The target is a eukaryotic peptidylprolyl isomerase, or one domain of it: MQTTGSGIQYQVTKQGDGGAKPPKGTKVKAHYTGWLKGFNDGPAFDSSRTKGRFFEFQAGVGQVIPGWDEMICDMTKGEARNIILPPNMAYGSRGAGGVIPPNATLYFEMELVDF

The starting binder is a nanobody, numbered sequentially along its chain: EVQLVESGGGLVQAGDSLRLSCTASGRTFSKYKMAWFRQAPGKEREFVSVINTRDGEADYADSVRGRFSISADSAKNTVYLQMNSLKPEDTAVYYCAVSGGTGSKRGVSLIHFPHWGQGTQVTVSS

Predicted complex (target, then binder):
């Protein structure tokens, strides 16, 4: 795995097209699955794949947790990654809605489907 | 950093009313979505209500439609959930959450709501 200056660890699991990366504000379509304990370790806390539709957001403008904004803006169309987000790149000390505990490290598989 | 604080929970009898508040600090929410979710013991978190704080447009889960009313006071960065005709099935921890933008009106993904409160307990006696 590679480690970013922000402390995100990631591994490219599927190569994208090698073209443009989404500019800030670009609407993207993604898929993901998230876990608390490790990749495929225990139940996922959320997934777009089980819902049968893309997760859509504007990249790089704070519509999603910070680690997602950093990762998606560095990907090309069709690329997939396994990513490990430290708490400060995810939900921090507050956690999320009884699902994500405080100070949790999160594990995601994510795919940039289209933009 | 945005912080959300819920209040107004408590123990009440079936048929009673409660009003929950969610106050945000750290930025103005006049152009964002604020939502309420709830989680009963042993159940998945469920959507309750959402309001677009810019225009006041609101929506509700079918299980609460006609009983609950969401409103916003953008000057105070506060959203309210008025809960009337409470039933034991409404017992849950109620969480407020904020999306950073108005572009997505669909889905209840955790990722769409990067900011969450710590929750307030509502208990409705049977």
């Amino acid at each position: 795995m590679q480690t970013t200056g922000s402390g995100i660890q990631y591994q490219v699991t599927k190569q994208g097209d090698g073209g443009a990366k989404p500019p800030k504000g670009t609407k993207v379509k993604a898929h993901y699955t998230g876990w608390l304990k490790g990749f495929n370790d225990g139940p996922a806390f959320d997934s777009s794949r089980t819902k049968g539709r893309f997760f859509e957001f504007q990249a790089g403008v704070g519509q999603v947790i910070p680690g997602w904004d950093e990762m998606i803006c560095d990907m090309t169309k069709g690329e997939a990654r396994n990513i490990i987000l430290p708490p400060n790149m995810a939900y921090g000390s507050r956690g999320a809605g009884g699902v994500i505990p405080p100070n949790a490290t999160l594990y995601f598989e994510m795919e940039l489907v289209d933009f | 950093e945005v912080q959300l604080v819920e209040s107004g929970g408590g123990l009440v009898q079936a048929g009673d009313s409660l009003r929950l508040s969610c106050t945000a600090s750290g930025r103005t929410f006049s152009k964002y979505k604020m939502a309420w979710f709830r989680q009963a013991p042993g159940k998945e978190r469920e959507f309750v209500s959402v309001i677009n704080t810019r225009d006041g447009e609101a929506d509700y889960a079918d299980s609460v439609r006609g009983r609950f009313s969401i409103s916003a006071d953008s000057a105070k960065n506060t959203v309210y959930l008025q809960m009337n005709s409470l039933k034991p099935e409404d017992t849950a921890v109620y969480y407020c959450a904020v999306s950073g933008g108005t572009g997505s009106k669909r889905g209840v993904s955790l990722i769409h709501f990067p900011h969450w409160g710590q929750g307030t307990q509502v208990t409705v006696s049977s």

The site is a largely hydrophobic pocket formed by the target's Tyr32, Phe45, Phe55, Val64, Ile65, Trp68, Tyr91 and Phe108, bordered by loops around Gln63 and from Arg94 to Ile100. The nanobody reaches in with its CDR3 loop, where all the changes below lie, while framework residues including Trp116 meet the second loop. All structures and outcomes here are model predictions, untested by experiment.

## Mutant 1: L110R and P114I

The binder's Leu110 packs against the target's Phe45, Val99 and Ile100, and its Pro114 against Val64 and Ile65. Changing both is predicted to weaken binding, so the starting design remains the running best. No reliable pose emerges. A charge among hydrophobic groups is a plausible cause, but the two effects cannot be separated.

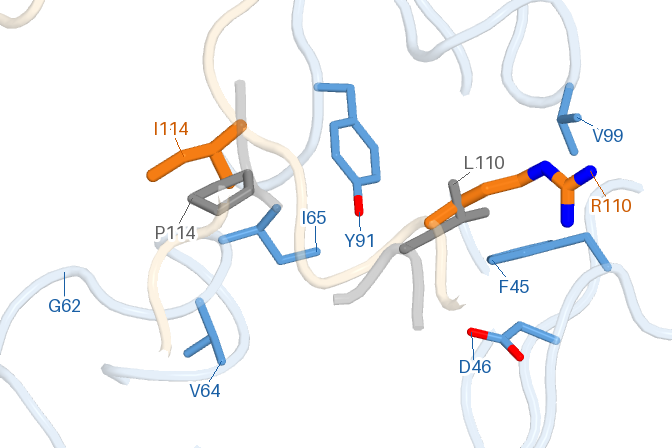
L110R and P114I, with old side chains gray, new ones orange, and target residues, including Phe45, Ile65 and Val99, blue. Each close-up shows one of several predicted models, with close polar atoms joined by dashes; only those that persist from model to model count as bonds in the text.

## Mutant 2: I111L and H112L

Ile111 sits among the target's Tyr32, Phe55, Val64, Trp68 and Phe108; His112 touches Phe55 and hydrogen-bonds to the Glu56 backbone. Predicted affinity increases, and this mutant becomes the running best. Leu111 keeps the aromatic contacts, trades Val64 for Ile65, and forms backbone hydrogen bonds with Ile65 and Tyr91. Leu112 retains only Phe55. The loop may sit more snugly, though neither change can be credited alone.

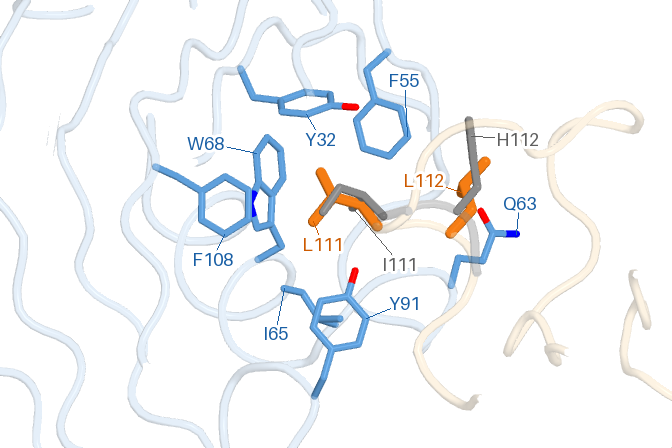
I111L and H112L with the target's Tyr32, Phe55, Ile65 and Trp68.

## Mutant 3: G101R and L111P

Gly101 only grazes the target's Gln63, whereas Leu111 occupies the aromatic pocket. This mutant ranks far worse and cannot be placed with confidence. Proline is the likelier culprit, since it is shorter than leucine and has no backbone NH to donate a hydrogen bond.

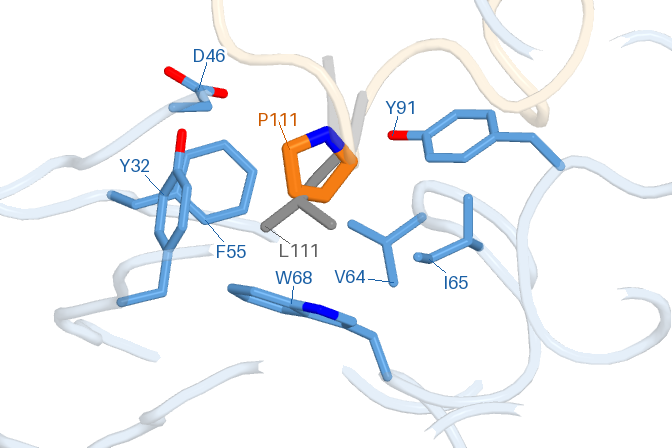
L111P with the target's Tyr32, Phe55, Ile65 and Tyr91.

## Mutant 4: L112I

Leu112 lies against the target's Phe55. With its isomer there, predicted affinity decreases. Ile112 still touches Phe55, so the contacts do not explain the loss. Branching at the beta carbon, next to the backbone, may suit this position poorly.

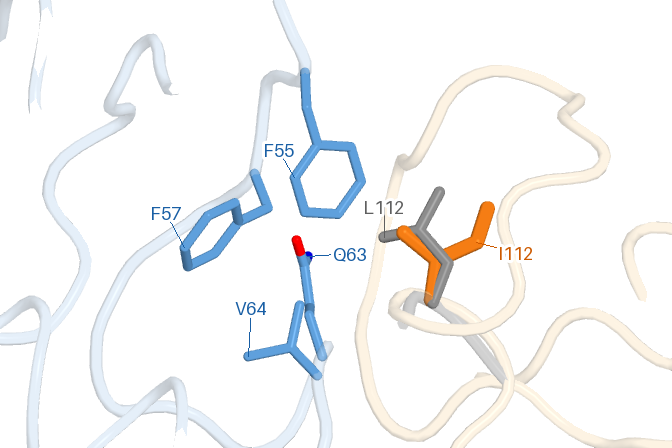
L112I with the target's Phe55, Phe57 and Val64.

## Mutant 5: P114W

In the running best, Pro114 rests on the target's Ile65. Tryptophan is predicted to weaken binding greatly, and the model finds no dependable pose. The indole may be too bulky, and the loop also loses proline's backbone constraint.

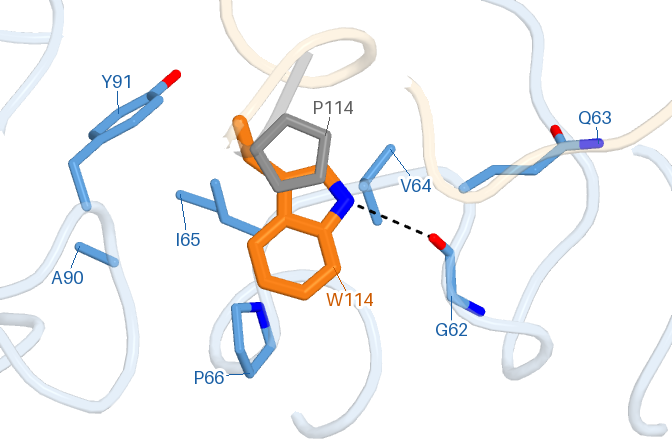
P114W with the target's Val64, Ile65 and Tyr91.

## Mutant 6: L111Y and L112R

These changes replace the pocket leucine and its neighbor on the target's Phe55. The mutant ranks far worse, with no credible binding geometry. Tyrosine could overfill the pocket, arginine could be a poor substitute on a hydrophobic surface, or both.

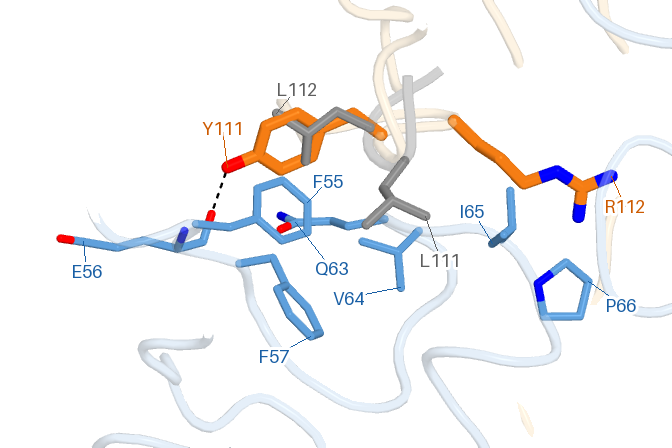
L111Y and L112R with the target's Phe55, Glu56 and Ile65.

## Mutant 7: R106Q and P114I

Arg106 has no steady partner on the target, and Pro114 touches Ile65. Predicted affinity decreases. Yet Gln106 now meets the target's Arg53, and Ile114 reaches both Val64 and Ile65. Added contacts may not compensate for losing proline's rigidity, although neither change is isolated here.

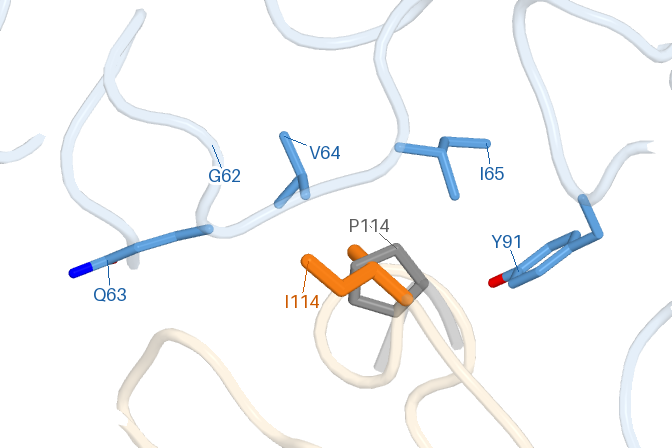
P114I with the target's Val64, Ile65 and Tyr91.

## Mutant 8: P114D

Aspartate replaces the proline that lies on the target's Ile65. Predicted affinity falls sharply, and the pose becomes uncertain. A carboxylate is probably costly to shield from water here, and the ring's constraint is again lost.

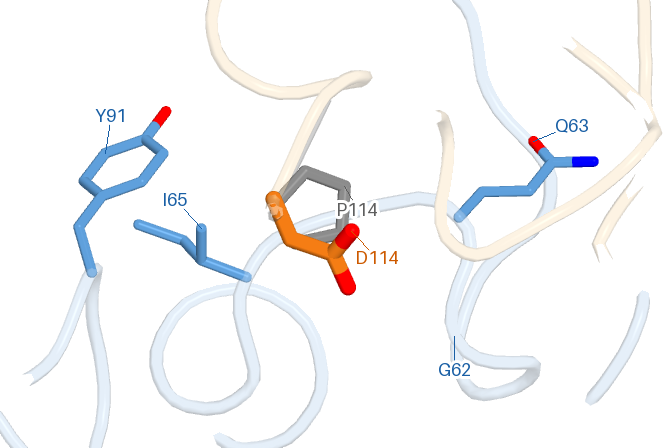
P114D with the target's Gln63, Ile65 and Tyr91.

## Mutant 9: G100R and G107D

Gly100 brushes the target's Gly62 and Gln63, while Gly107 makes no lasting contact. The pair is predicted to strengthen binding and joins the running best. Arg100 packs against Gly62 and Asp107 lightly touches Glu56, although hydrogen bonds to the target's Tyr32, Asp46 and Arg94 disappear. The gain may come from the new packing or from stiffening the loop by replacing glycines.

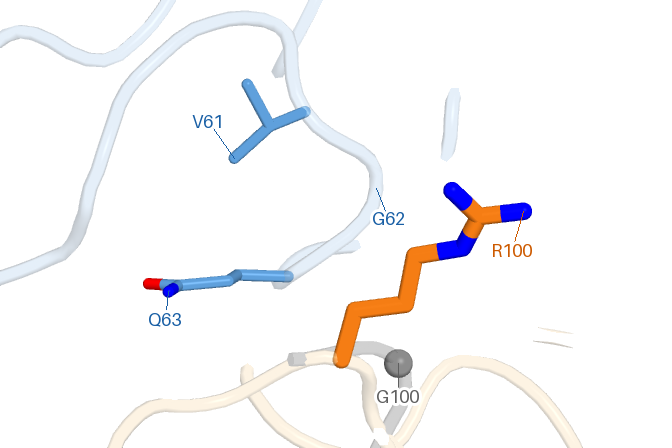
G100R with the target's Val61, Gly62 and Gln63.

## Mutant 10: R100Y and L110F

Arg100 contacts the target's Gly62; Leu110 contacts Phe45, Val99 and Ile100. With aromatic residues at both positions, the design ranks worse. Tyr100 adds packing and a backbone hydrogen bond with Gln63, while Phe110 gains Asp46 and Ala96 but loses Ile100. The ring may fit this patch less well than leucine, but either change could be responsible.

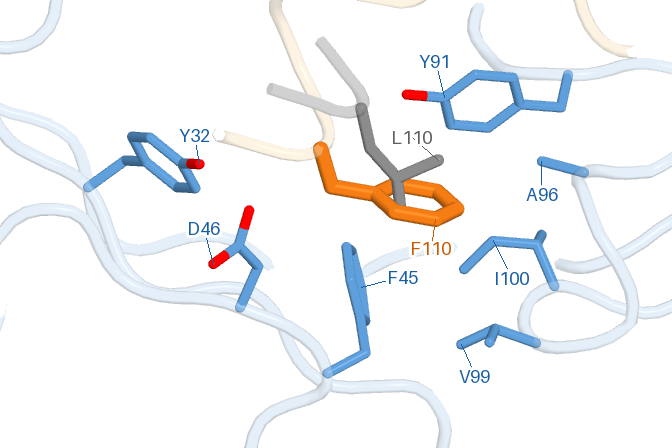
L110F with the target's Phe45, Asp46, Val99 and Ile100.

## Mutant 11: G101D and F113M

Gly101 and Phe113 both skim the target's Gln63, and Phe113 also skims Tyr91. Predicted affinity is essentially unchanged, and the running best stands. The replacements make the same faint contacts, suggesting that both positions are peripheral.

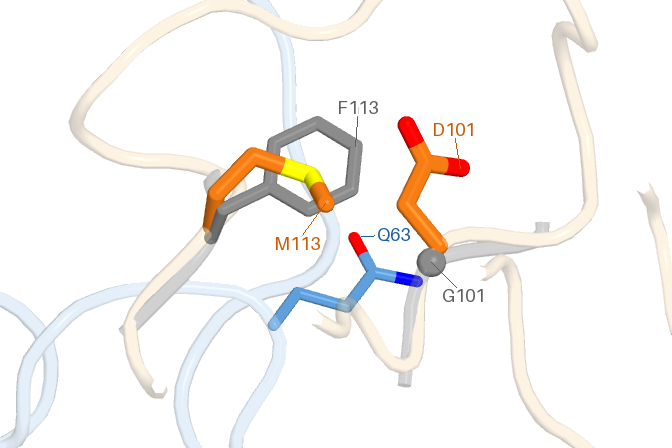
F113M and G101D with the target's Gln63.

## Mutant 12: G101R

Arginine now replaces Gly101, at the edge of the target's Gln63, with no accompanying change. The mutant ranks about the same and is not kept. Arg101 packs against Gln63 and hydrogen-bonds to the Glu56 backbone, but such exposed contacts may only repay the cost of ordering a long side chain. This tolerance further implicates L111P in mutant 3.

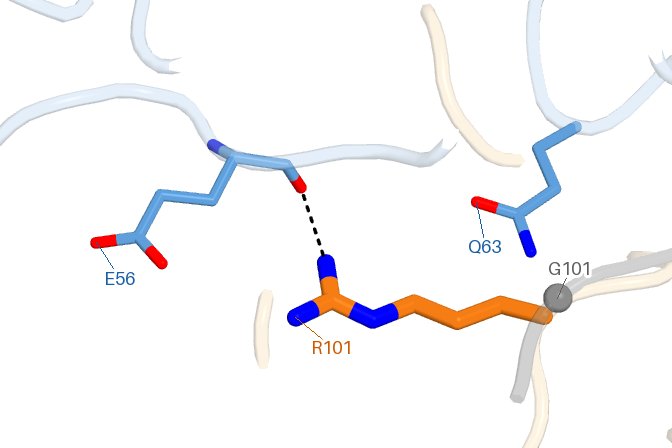
G101R with the target's Glu56 and Gln63.

## Mutant 13: L112V

Valine shortens the side chain that Leu112 lays on the target's Phe55. The change is predicted to weaken binding. Val112 keeps that contact, but the binder's Ser109 loses its own with Phe55. Valine and isoleucine are both beta-branched, which suggests that shape matters here as well as hydrophobicity.

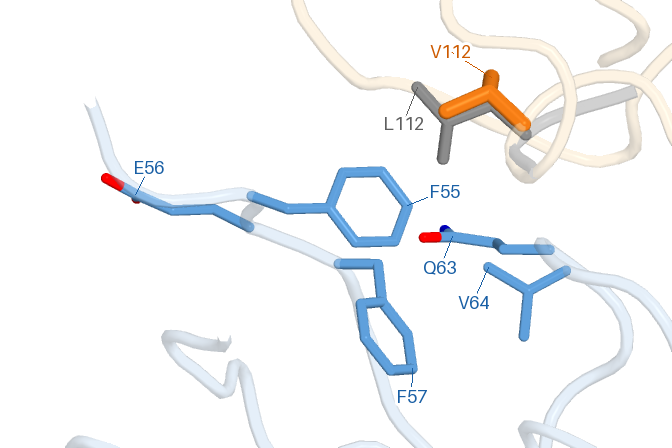
L112V with the target's Phe55, Phe57 and Val64.

## Mutant 14: L111V and P114M

Leu111 fills the pocket, and Pro114 by now touches both Val64 and Ile65 of the target. Predicted affinity decreases steeply. Val111 loses Tyr32 and Ile65, including the backbone hydrogen bond to Ile65, and Met114 shifts from Ile65 toward Gly62. An underfilled pocket and a looser loop could both contribute.

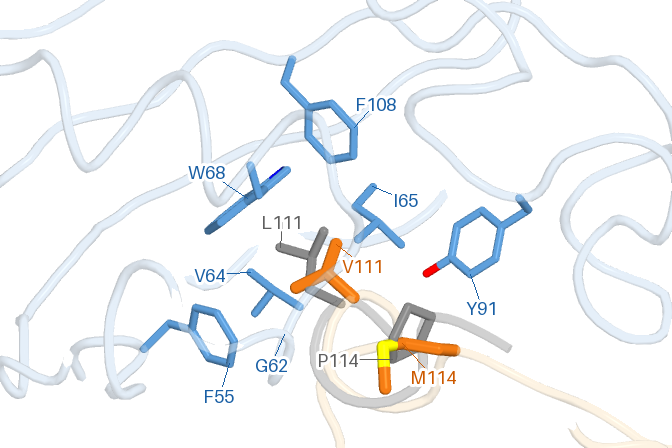
L111V and P114M with the target's Phe55, Val64, Ile65 and Trp68.

## Mutant 15: R106D

This change reverses the charge of Arg106, which still lacks a stable target contact. The mutant ranks better and becomes the running best. Asp106 only grazes the target's Arg53, so the benefit may be electrostatic, with attraction replacing repulsion. Elsewhere, the binder's Arg100 packs against Gln63, and its Leu4 and Trp116 gain backbone hydrogen bonds to Arg94.

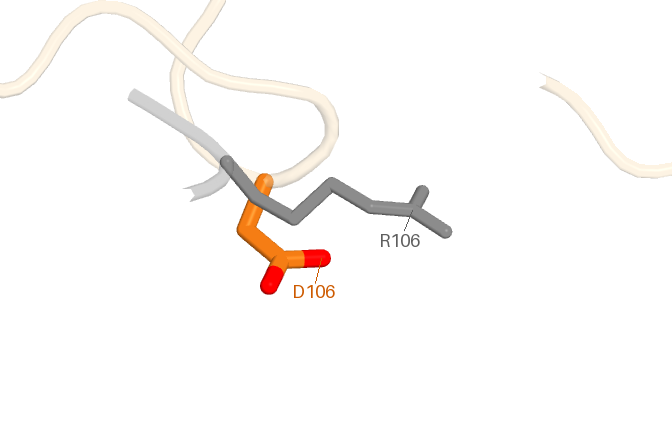
R106D, with no target residue close enough to be drawn.

## What the target wants

The best design overall carries G100R, R106D, G107D, I111L and H112L: EVQLVESGGGLVQAGDSLRLSCTASGRTFSKYKMAWFRQAPGKEREFVSVINTRDGEADYADSVRGRFSISADSAKNTVYLQMNSLKPEDTAVYYCAVSRGTGSKDDVSLLLFPHWGQGTQVTVSS

It ranks far better than the start, and its predicted interface is moderately confident.

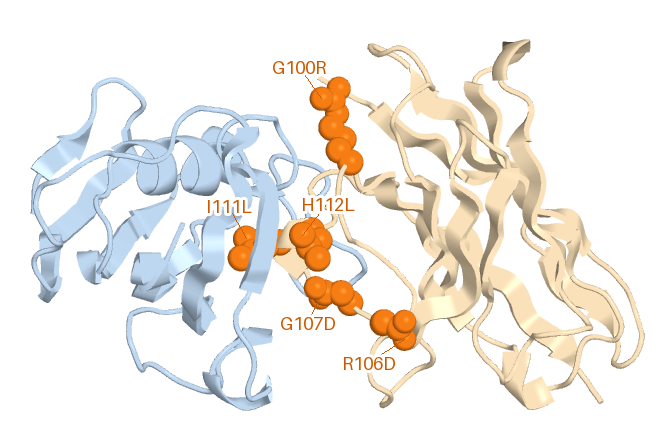
The final complex, with the target pale blue, the binder pale orange, and side chains that differ from the start as orange spheres.

The predictions favor a hydrophobic CDR3 core of well-matched shape. The binder's Leu111 sits among the target's Tyr32, Phe55, Ile65, Trp68 and Phe108, and Leu110 covers Phe45, Val99 and Ile100, with both making backbone hydrogen bonds to Tyr91. Position 112, on Phe55, prefers leucine to beta-branched residues. Position 114, on Val64 and Ile65, does best as proline. Framework Trp116, never varied, packs against Tyr91, Ala96 and Gly97.

At the rim, the predictions favor aspartate at binder position 106, near the target's Arg53, and the pairing of Arg100 with Asp107. Positions 101 and 113 appear tolerant. They argue against replacing Pro114, or putting charged or aromatic residues in place of the core leucines, or proline or valine at 111, although much of this evidence comes from paired changes. Extra contacts alone are a poor guide to predicted affinity.